# Designing a minibinder for an HTH luxR-type domain-containing protein

Target sequence: MSMYSLLSDPVGLEGKLKALQAIDGELPAVVIVMNVEKDFVEYMSPRGLEQLNISLDALKAMGHGYYDTYFNPHDVADYLPKITAMLGSPIDKEVIVTFFQQVRLSPERDWVWHLGTTRVFMRNDAGIPTHVITCAVPIDPLHHVTSKVNRLLEENNFLRRNQHIFASLTKREKEILRLMALGLSASEIAEEVHISEKTAVTHRRNIKSKIGAQSGYDLTSFAQAFDLI

Starting binder: MRRRRRRDREERLHELAELLARFRLAIIEGREPSPRDQRELARFARLSPGNPAAQRVVDGIESGDPDKVNPFAIRKAVLSFVR

Folding the sequences together gives this model.
């Protein structure tokens, strides 16, 4: 008996989808089955199809356009790597990936945060994933503000507020800021960039004042946000 | 801890998918990716000849066509290096 025959699913895709269809109306989530081998939506809960105002056949025909149509492109960098890593993992470990993404039911509607959980649903005889299943639920921002949502909002606001400050820093000031963020003392900075310690202290003070930094964490955060470290 | 081969591979897949997703977003927003990301893309592009899924994504990035760098294309390109 080969390892691959142990991984075969005797029910098959059609049988699994039939079972899903039988209970979907009672599930408190929109269920999506993606064909990751051929790049289309294999199944979506009827409630999800109704929300998107689309037939399953039309949704299947969109192929990769599904993600471009309904999902915020700013979120792709957050969830796609997790799903891709899951799909590239060996078959000997179940992995469930959780992610947040913004969904817009039509171009006229607002973005709504959703929590998605995804795992491999089917593998071929070679053990390669062919389908993934995702359960998606909308998130009430007042009850489910997560560290990830907060971090994304704070990061965007931070960059926007500080863009002119960063642009105002000279090459010398950016280099000194980098060294400050790495934890160098004024004397170590002075040695590194070949200036007096008095000048380094002055630069440090002026840089801290310009960026409004009150702590080493603030310095590190600023330097990281603008790719100095 | 040194060679958690499964974990190291997952990290590489994750990093590459994240890189390509950042390039797609830059295309959509009409902005230039960071110099670091440009260097990493150049490295990825050197590994892409003879790999149609990867080459399609590289071509899409170079042409500024987000449809060729869609999430499915990124996933397919990244996984082509482990399968």
């Amino acid at each position: 008996m080969s390892m691959y025959s142990l991984l075969s699913d005797p029910v098959g895709l059609e049988g699994k989808l039939k079972a899903l269809q039988a209970i979907d109306g009672e599930l408190p989530a929109v269920v999506i089955v993606m064909n990751v081998e051929k790049d289309f939506v294999e199944y979506m809960s009827p409630r999800g199809l109704e929300q998107l105002n689309i037939s399953l056949d039309a949704l299947k025909a969109m192929g990769h356009g599904y993600y471009d149509t309904y999902f915020n492109p700013h979120d792709v960098a957050d969830y796609l790597p997790k799903i891709t890593a899951m799909l590239g993992s060996p078959i000997d470990k179940e992995v469930i990936v959780t992610f947040f993404q913004q969904v817009r039911l039509s171009p006229e509607r607002d973005w709504v945060w959703h929590l998605g959980t995804t795992r491999v649903f089917m593998r071929n005889d070679a053990g390669i994933p062919t389908h993934v299943i995702t359960c998606a639920v909308p998130i009430d921002p007042l009850h489910h503000v997560t560290s990830k949502v907060n971090r994304l909002l704070e990061e965007n606001n931070f960059l926007r507020r500080n863009q002119h400050i960063f642009a105002s820093l000279t090459k010398r000031e950016k280099e000194i800021l980098r060294l400050m963020a790495l934890g160098l003392s004024a004397s170590e900075i002075a040695e590194e960039v070949h200036i007096s310690e008095k000048t380094a202290v002055t630069h440090r003070r002026n840089i801290k004042s310009k960026i409004g930094a009150q702590s080493g964490y603030d310095l590190t955060s600023f330097a990281q946000a603008f790719d100095l470290i | 801890m040194r060679r958690r081969r499964r974990r190291d591979r997952e990290e590489r897949l994750h990093e590459l998918a994240e890189l390509l997703a950042r390039f797609r977003l830059a295309i959509i927003e009409g902005r230039e990716p960071s110099p670091r990301d440009q260097r990493e893309l150049a490295r990825f592009a050197r590994l892409s000849p003879g790999n149609p899924a990867a080459q399609r994504v590289v071509d899409g990035i170079e042409s500024g066509d987000p449809d060729k760098v869609n999430p499915f294309a990124i996933r397919k390109a990244v996984l082509s290096f482990v399968r």

Every structure and binding outcome here is a computer prediction, not a laboratory measurement.

## The start of binder helix 1

Q: Does predicted binding get better or worse with the binder mutation H14->E?

A: Most likely neither. The binder's H14 rests against target P81 and K82. Glutamate keeps P81 and exchanges K82 for A85, apparently an even trade. The starting binder remains the working design.

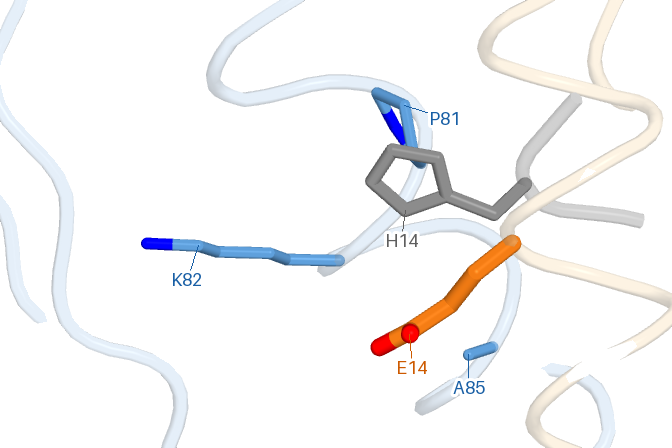
H14->E beside target P81, K82 and A85, with the old side chain gray, the new one orange and target residues blue. The close-ups each come from a single predicted structure, whose polar contacts are dashed; the text follows the consensus of the predictions, so the two can differ.

Q: The R6->D variant binds better than the working design: agree or disagree?

A: Disagree; it is predicted to be about equal and is not kept. Both side chains touch target P90, so that contact seems indifferent to charge.

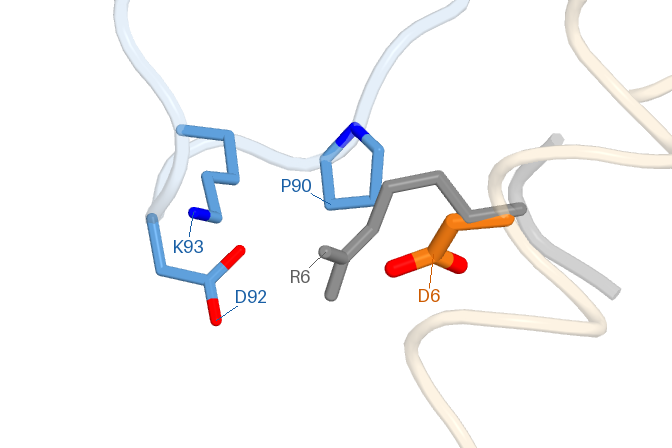
R6->D with target P90, D92 and K93.

## Binder helix 4 and target T84

Q: Is R75->Q tolerated without loss of affinity?

A: Yes, and predicted affinity even improves greatly. Arginine hydrogen-bonds to the backbone of target V36 and lies against V36, T84 and L87. The shorter, neutral glutamine sits against target L80 and T84.

New contacts also appear: binder D67 meets target H64, binder F72 meets target V36, and binder K76 hydrogen-bonds to the backbone of target E37. Removing a long, charged side chain from a largely nonpolar patch may let its neighbours settle closer. This variant becomes the working design.

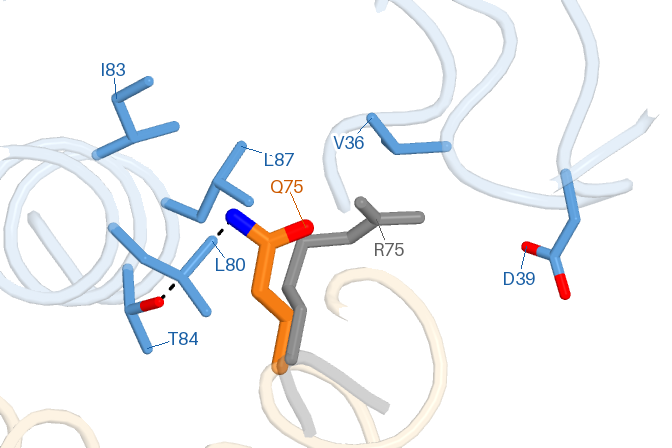
R75->Q among target V36, L80, T84 and L87.

Q: Do R9->A, V78->I and L79->V together make a better or a worse binder?

A: A far worse one, by prediction, so all are dropped. In the working design, binder R9 hydrogen-bonds to the backbone of target G88, while binder V78 and L79 cover the area around target T84 and L87. The variant cannot be placed reliably on the target. Losing the hydrogen bond or reshaping the nonpolar surface could be responsible, but this trial cannot separate them.

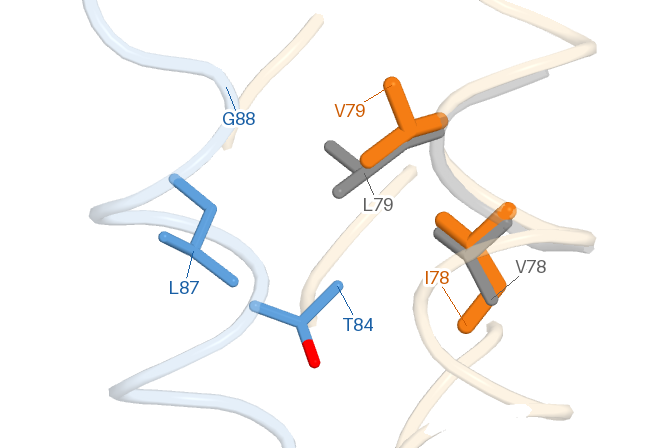
V78->I and L79->V, laid onto the earlier design's pose, near target T84, L87 and G88.

## Binder helix 1 along target P73 to K82

Q: Does L25->H raise binding?

A: It doesn't; predicted binding falls sharply, and leucine stays. Binder L25 lies against target P73 and H74, whereas histidine retains only H74. A polar ring probably covers the proline's nonpolar surface less well.

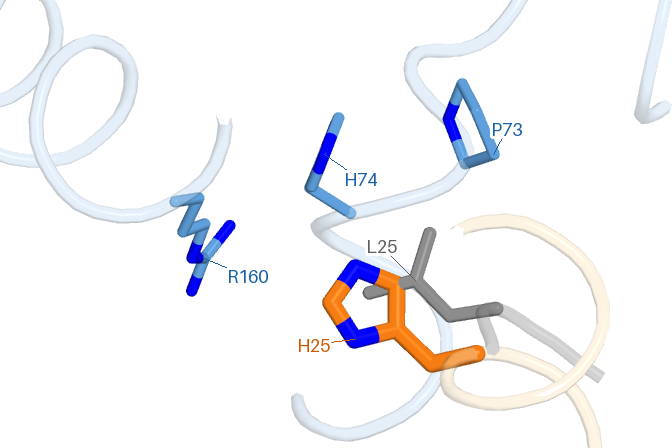
L25->H with target P73, H74 and R160.

Q: Does binding get better or worse with H14->E plus A21->M?

A: Better, the prediction says, and both enter the working design. Binder A21 touches target V76 and A77; methionine's flexible, nonpolar chain also reaches L80 and P81. Binder E14 keeps histidine's contacts and adds a salt bridge to target K82. Elsewhere, binder L25 gains target A77 and binder K76 bonds to the backbone of target V36, while binder I74 leaves target L80.

Since H14->E alone makes little difference, the gain plausibly comes from methionine or from the pair cooperating.

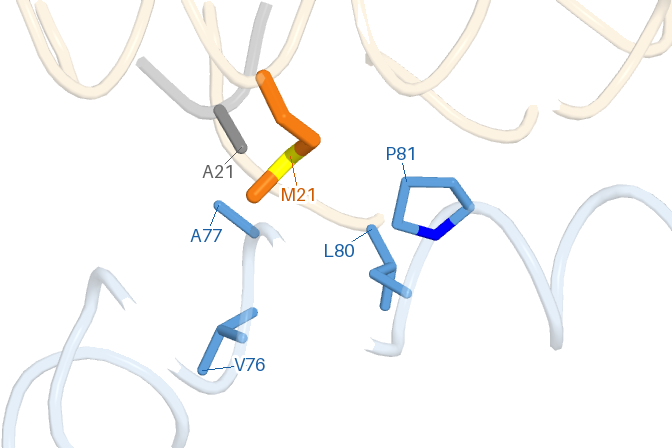
A21->M beside target V76, A77, L80 and P81.

## The binder's loops and helices

Q: Pairing K76->S with R83->S gives a better binder: agree or disagree?

A: Disagree; it is predicted to bind far worse and is discarded. Binder K76, in helix 4, hydrogen-bonds to the backbone of target V36 and E37 and forms a salt bridge with target D39. The binder's terminal R83 bonds to the backbone of target L87 and touches target I128. No dependable arrangement emerges for the variant. Serine probably lacks the reach and charge for these jobs, though neither mutation is tested alone.

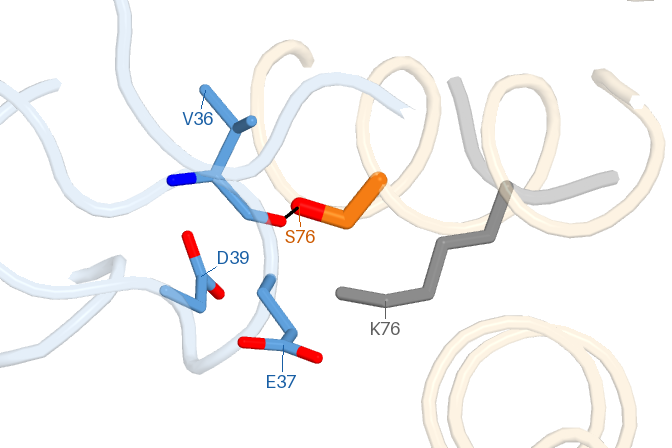
K76->S with target V36, E37 and D39.

Q: Are E14->D and N70->A tolerated without loss of affinity?

A: No, much predicted affinity is lost, and neither is kept. Aspartate, one carbon shorter than glutamate, still touches target P81 but loses K82 and the salt bridge. Binder loop position 70 contacts target H64 either way. Binder P71 and Q75 both lose target L80, with Q75 gaining target L87.

The bridge alone is a doubtful explanation, since E14 without it does no harm in the first trial. A wider shift in packing may contribute.

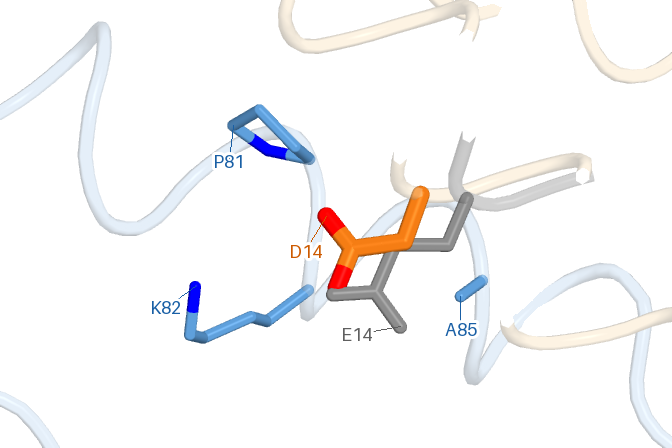
E14->D near target P81, K82 and A85.

Q: Would E18->A, L41->F and F81->H turn this into a better or a worse binder?

A: A better binder, as modelled, and all three are carried forward. Binder position 18 touches target P81 before and after. Binder positions 41, in helix 2, and 81, in helix 4, make no consistent target contact in either form. Binder K76 even loses its bond to target V36, and binder L79 its contact with target T84. The contacts do not explain this gain.

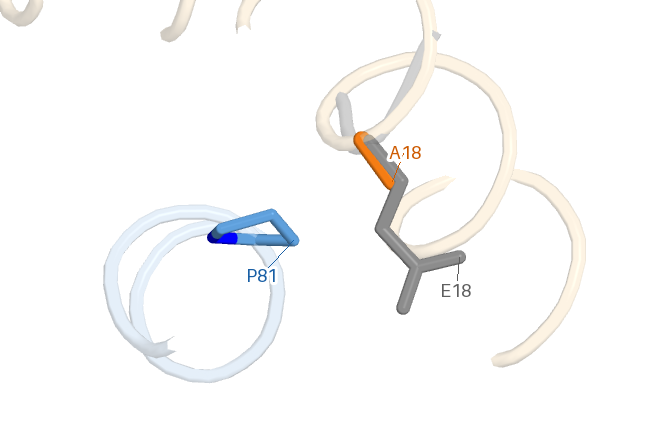
E18->A beside target P81.

## Around the target's P90 loop

Q: Do R3->E and R6->D raise binding?

A: They don't; predicted binding is flat, and the working design stands. Neither binder arginine now holds a lasting target contact. Binder E3 makes none either, and D6 touches target P90 without evident benefit.

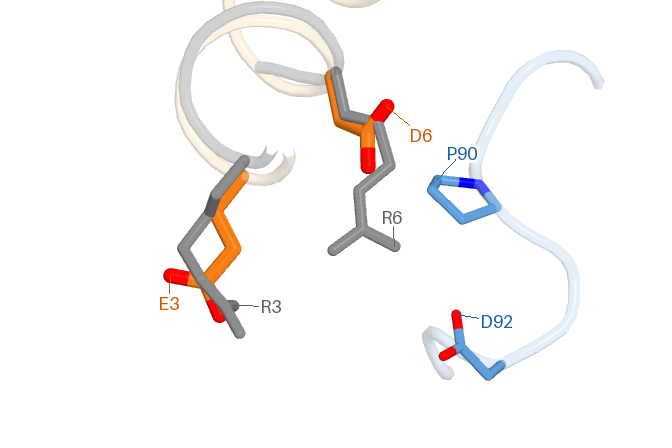
R3->E and R6->D with target P90 and D92.

Q: Is binding better or worse with R6->D, L13->I and V78->A?

A: Most likely neither, according to the prediction, so none is adopted. Binder D6 again reaches target P90. Binder position 13 shifts from target A85 and G88 to T84 and A85. Alanine at binder position 78 only grazes target T84, where valine rests against it, suggesting that this contact is dispensable here.

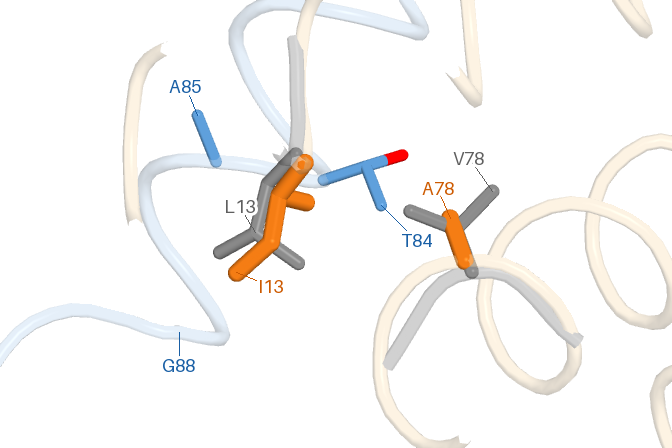
L13->I and V78->A near target T84, A85 and G88.

Q: Is E10->A tolerated without loss of affinity?

A: Yes, with predicted affinity about unchanged, though it is not carried forward. Binder E10 hydrogen-bonds to target S89 and forms a salt bridge with target K93. Alanine gives up both and merely brushes target A85. Polar contacts can contribute little when water competes for them, which may apply here.

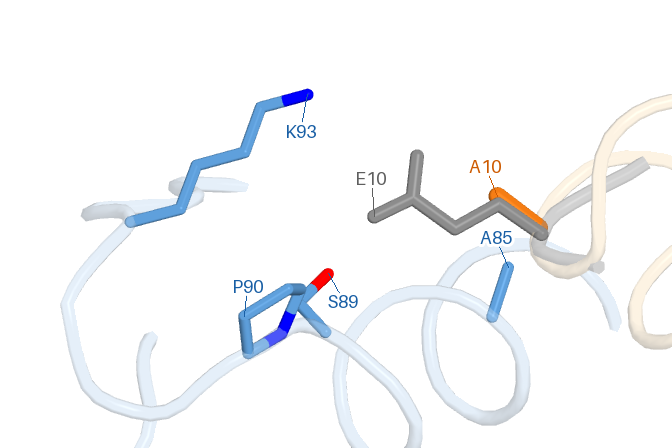
E10->A with target A85, S89, P90 and K93.

## The helical face of the target

Q: Are R6->E and L25->Y tolerated together?

A: No, predicted affinity drops, and both are rejected. Binder E6 picks up target P90, while binder Y25 loses leucine's hold on target P73 and H74 and finds no stable replacement. Since an acidic residue at position 6 is harmless in earlier trials, the bulky tyrosine is the likelier cause.

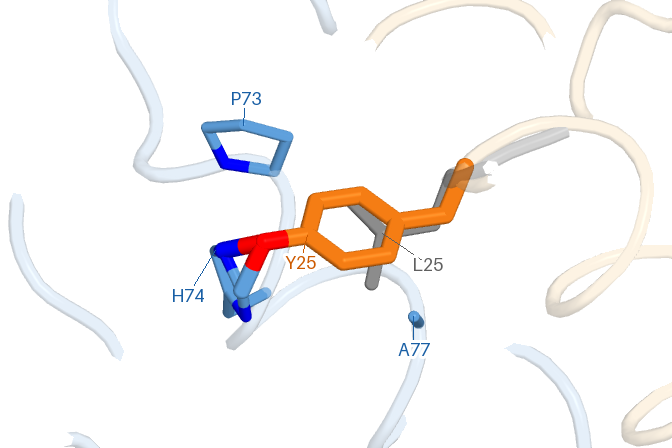
L25->Y near target P73, H74 and A77.

Q: Do M21->A and Q75->M make a better or a worse binder?

A: Neither; computed binding stays comparable, and the working design is unchanged. Binder A21 retains only target A77, and binder E14 loses its salt bridge to target K82. Binder M75 keeps target L80 but trades T84, including glutamine's hydrogen bond, for L87. Binder I74 regains target L80. Added nonpolar contact from helix 4 may offset the losses along helix 1.

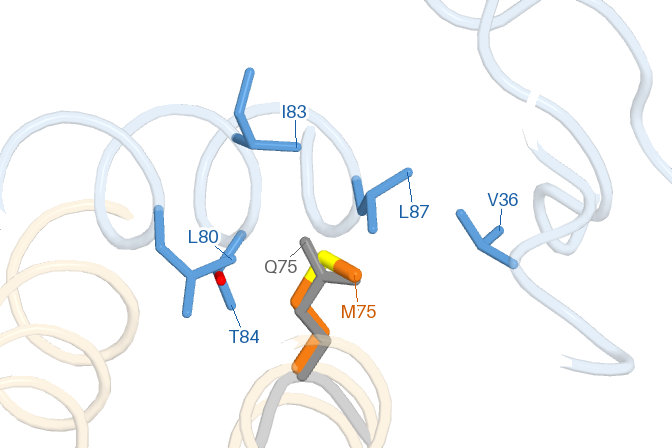
Q75->M among target L80, I83, T84 and L87.

Q: Does combining E10->D, E29->V and F72->Y raise binding?

A: It doesn't; predicted binding falls steeply, and the variant is set aside. In the working design, binder E10 engages target S89 and K93, binder E29 hydrogen-bonds to target H74, and binder F72 nestles among target M34, V36, D39, H64 and Y67. The variant's placement is too uncertain to show new contacts. Valine's side chain cannot hydrogen-bond, and tyrosine's hydroxyl may crowd the pocket, but no single cause is established.

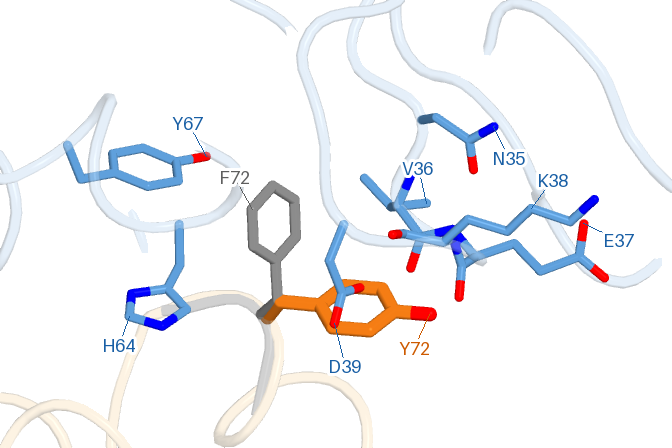
F72->Y, laid onto the earlier design's pose, with target V36, D39, H64 and Y67.

## The whole interface

The best design carries H14->E, E18->A, A21->M, L41->F, R75->Q and F81->H, and is predicted to bind far better than the start.

Its sequence: MRRRRRRDREERLEELAALLMRFRLAIIEGREPSPRDQREFARFARLSPGNPAAQRVVDGIESGDPDKVNPFAIQKAVLSHVR

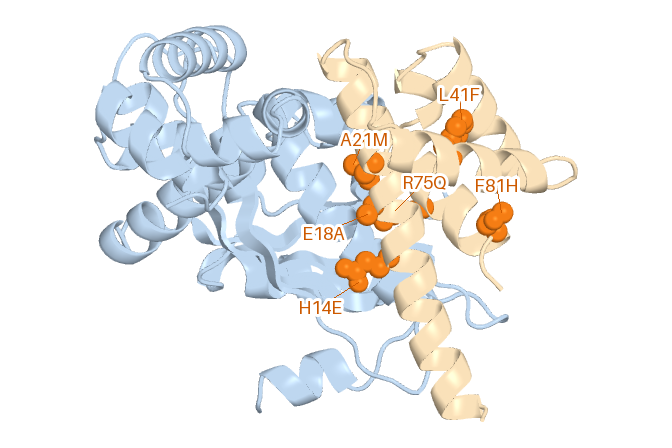
The final complex, with the target pale blue, the binder pale orange and side chains that differ from the start as orange spheres.

The predictions favor a binder that covers the target's surface from P73 to L87 with two helices. In binder helix 1, they favor leucine at 25 against target P73 and H74, and methionine at 21 paired with glutamate at 14, which reaches target K82. In binder helix 4, they favor an uncharged side chain at 75: glutamine, or possibly methionine.

Binder F72 in its pocket, K76 opposite target D39, nonpolar L79, and the hydrogen bonds from R9, E29 and R83 look worth preserving, although that evidence comes from combined mutations. Binder positions 3, 6 and 10 appear more forgiving.

The predictions argue against arginine at binder position 75, histidine or tyrosine at 25, and shortening E14 and N70, or K76 and R83, together.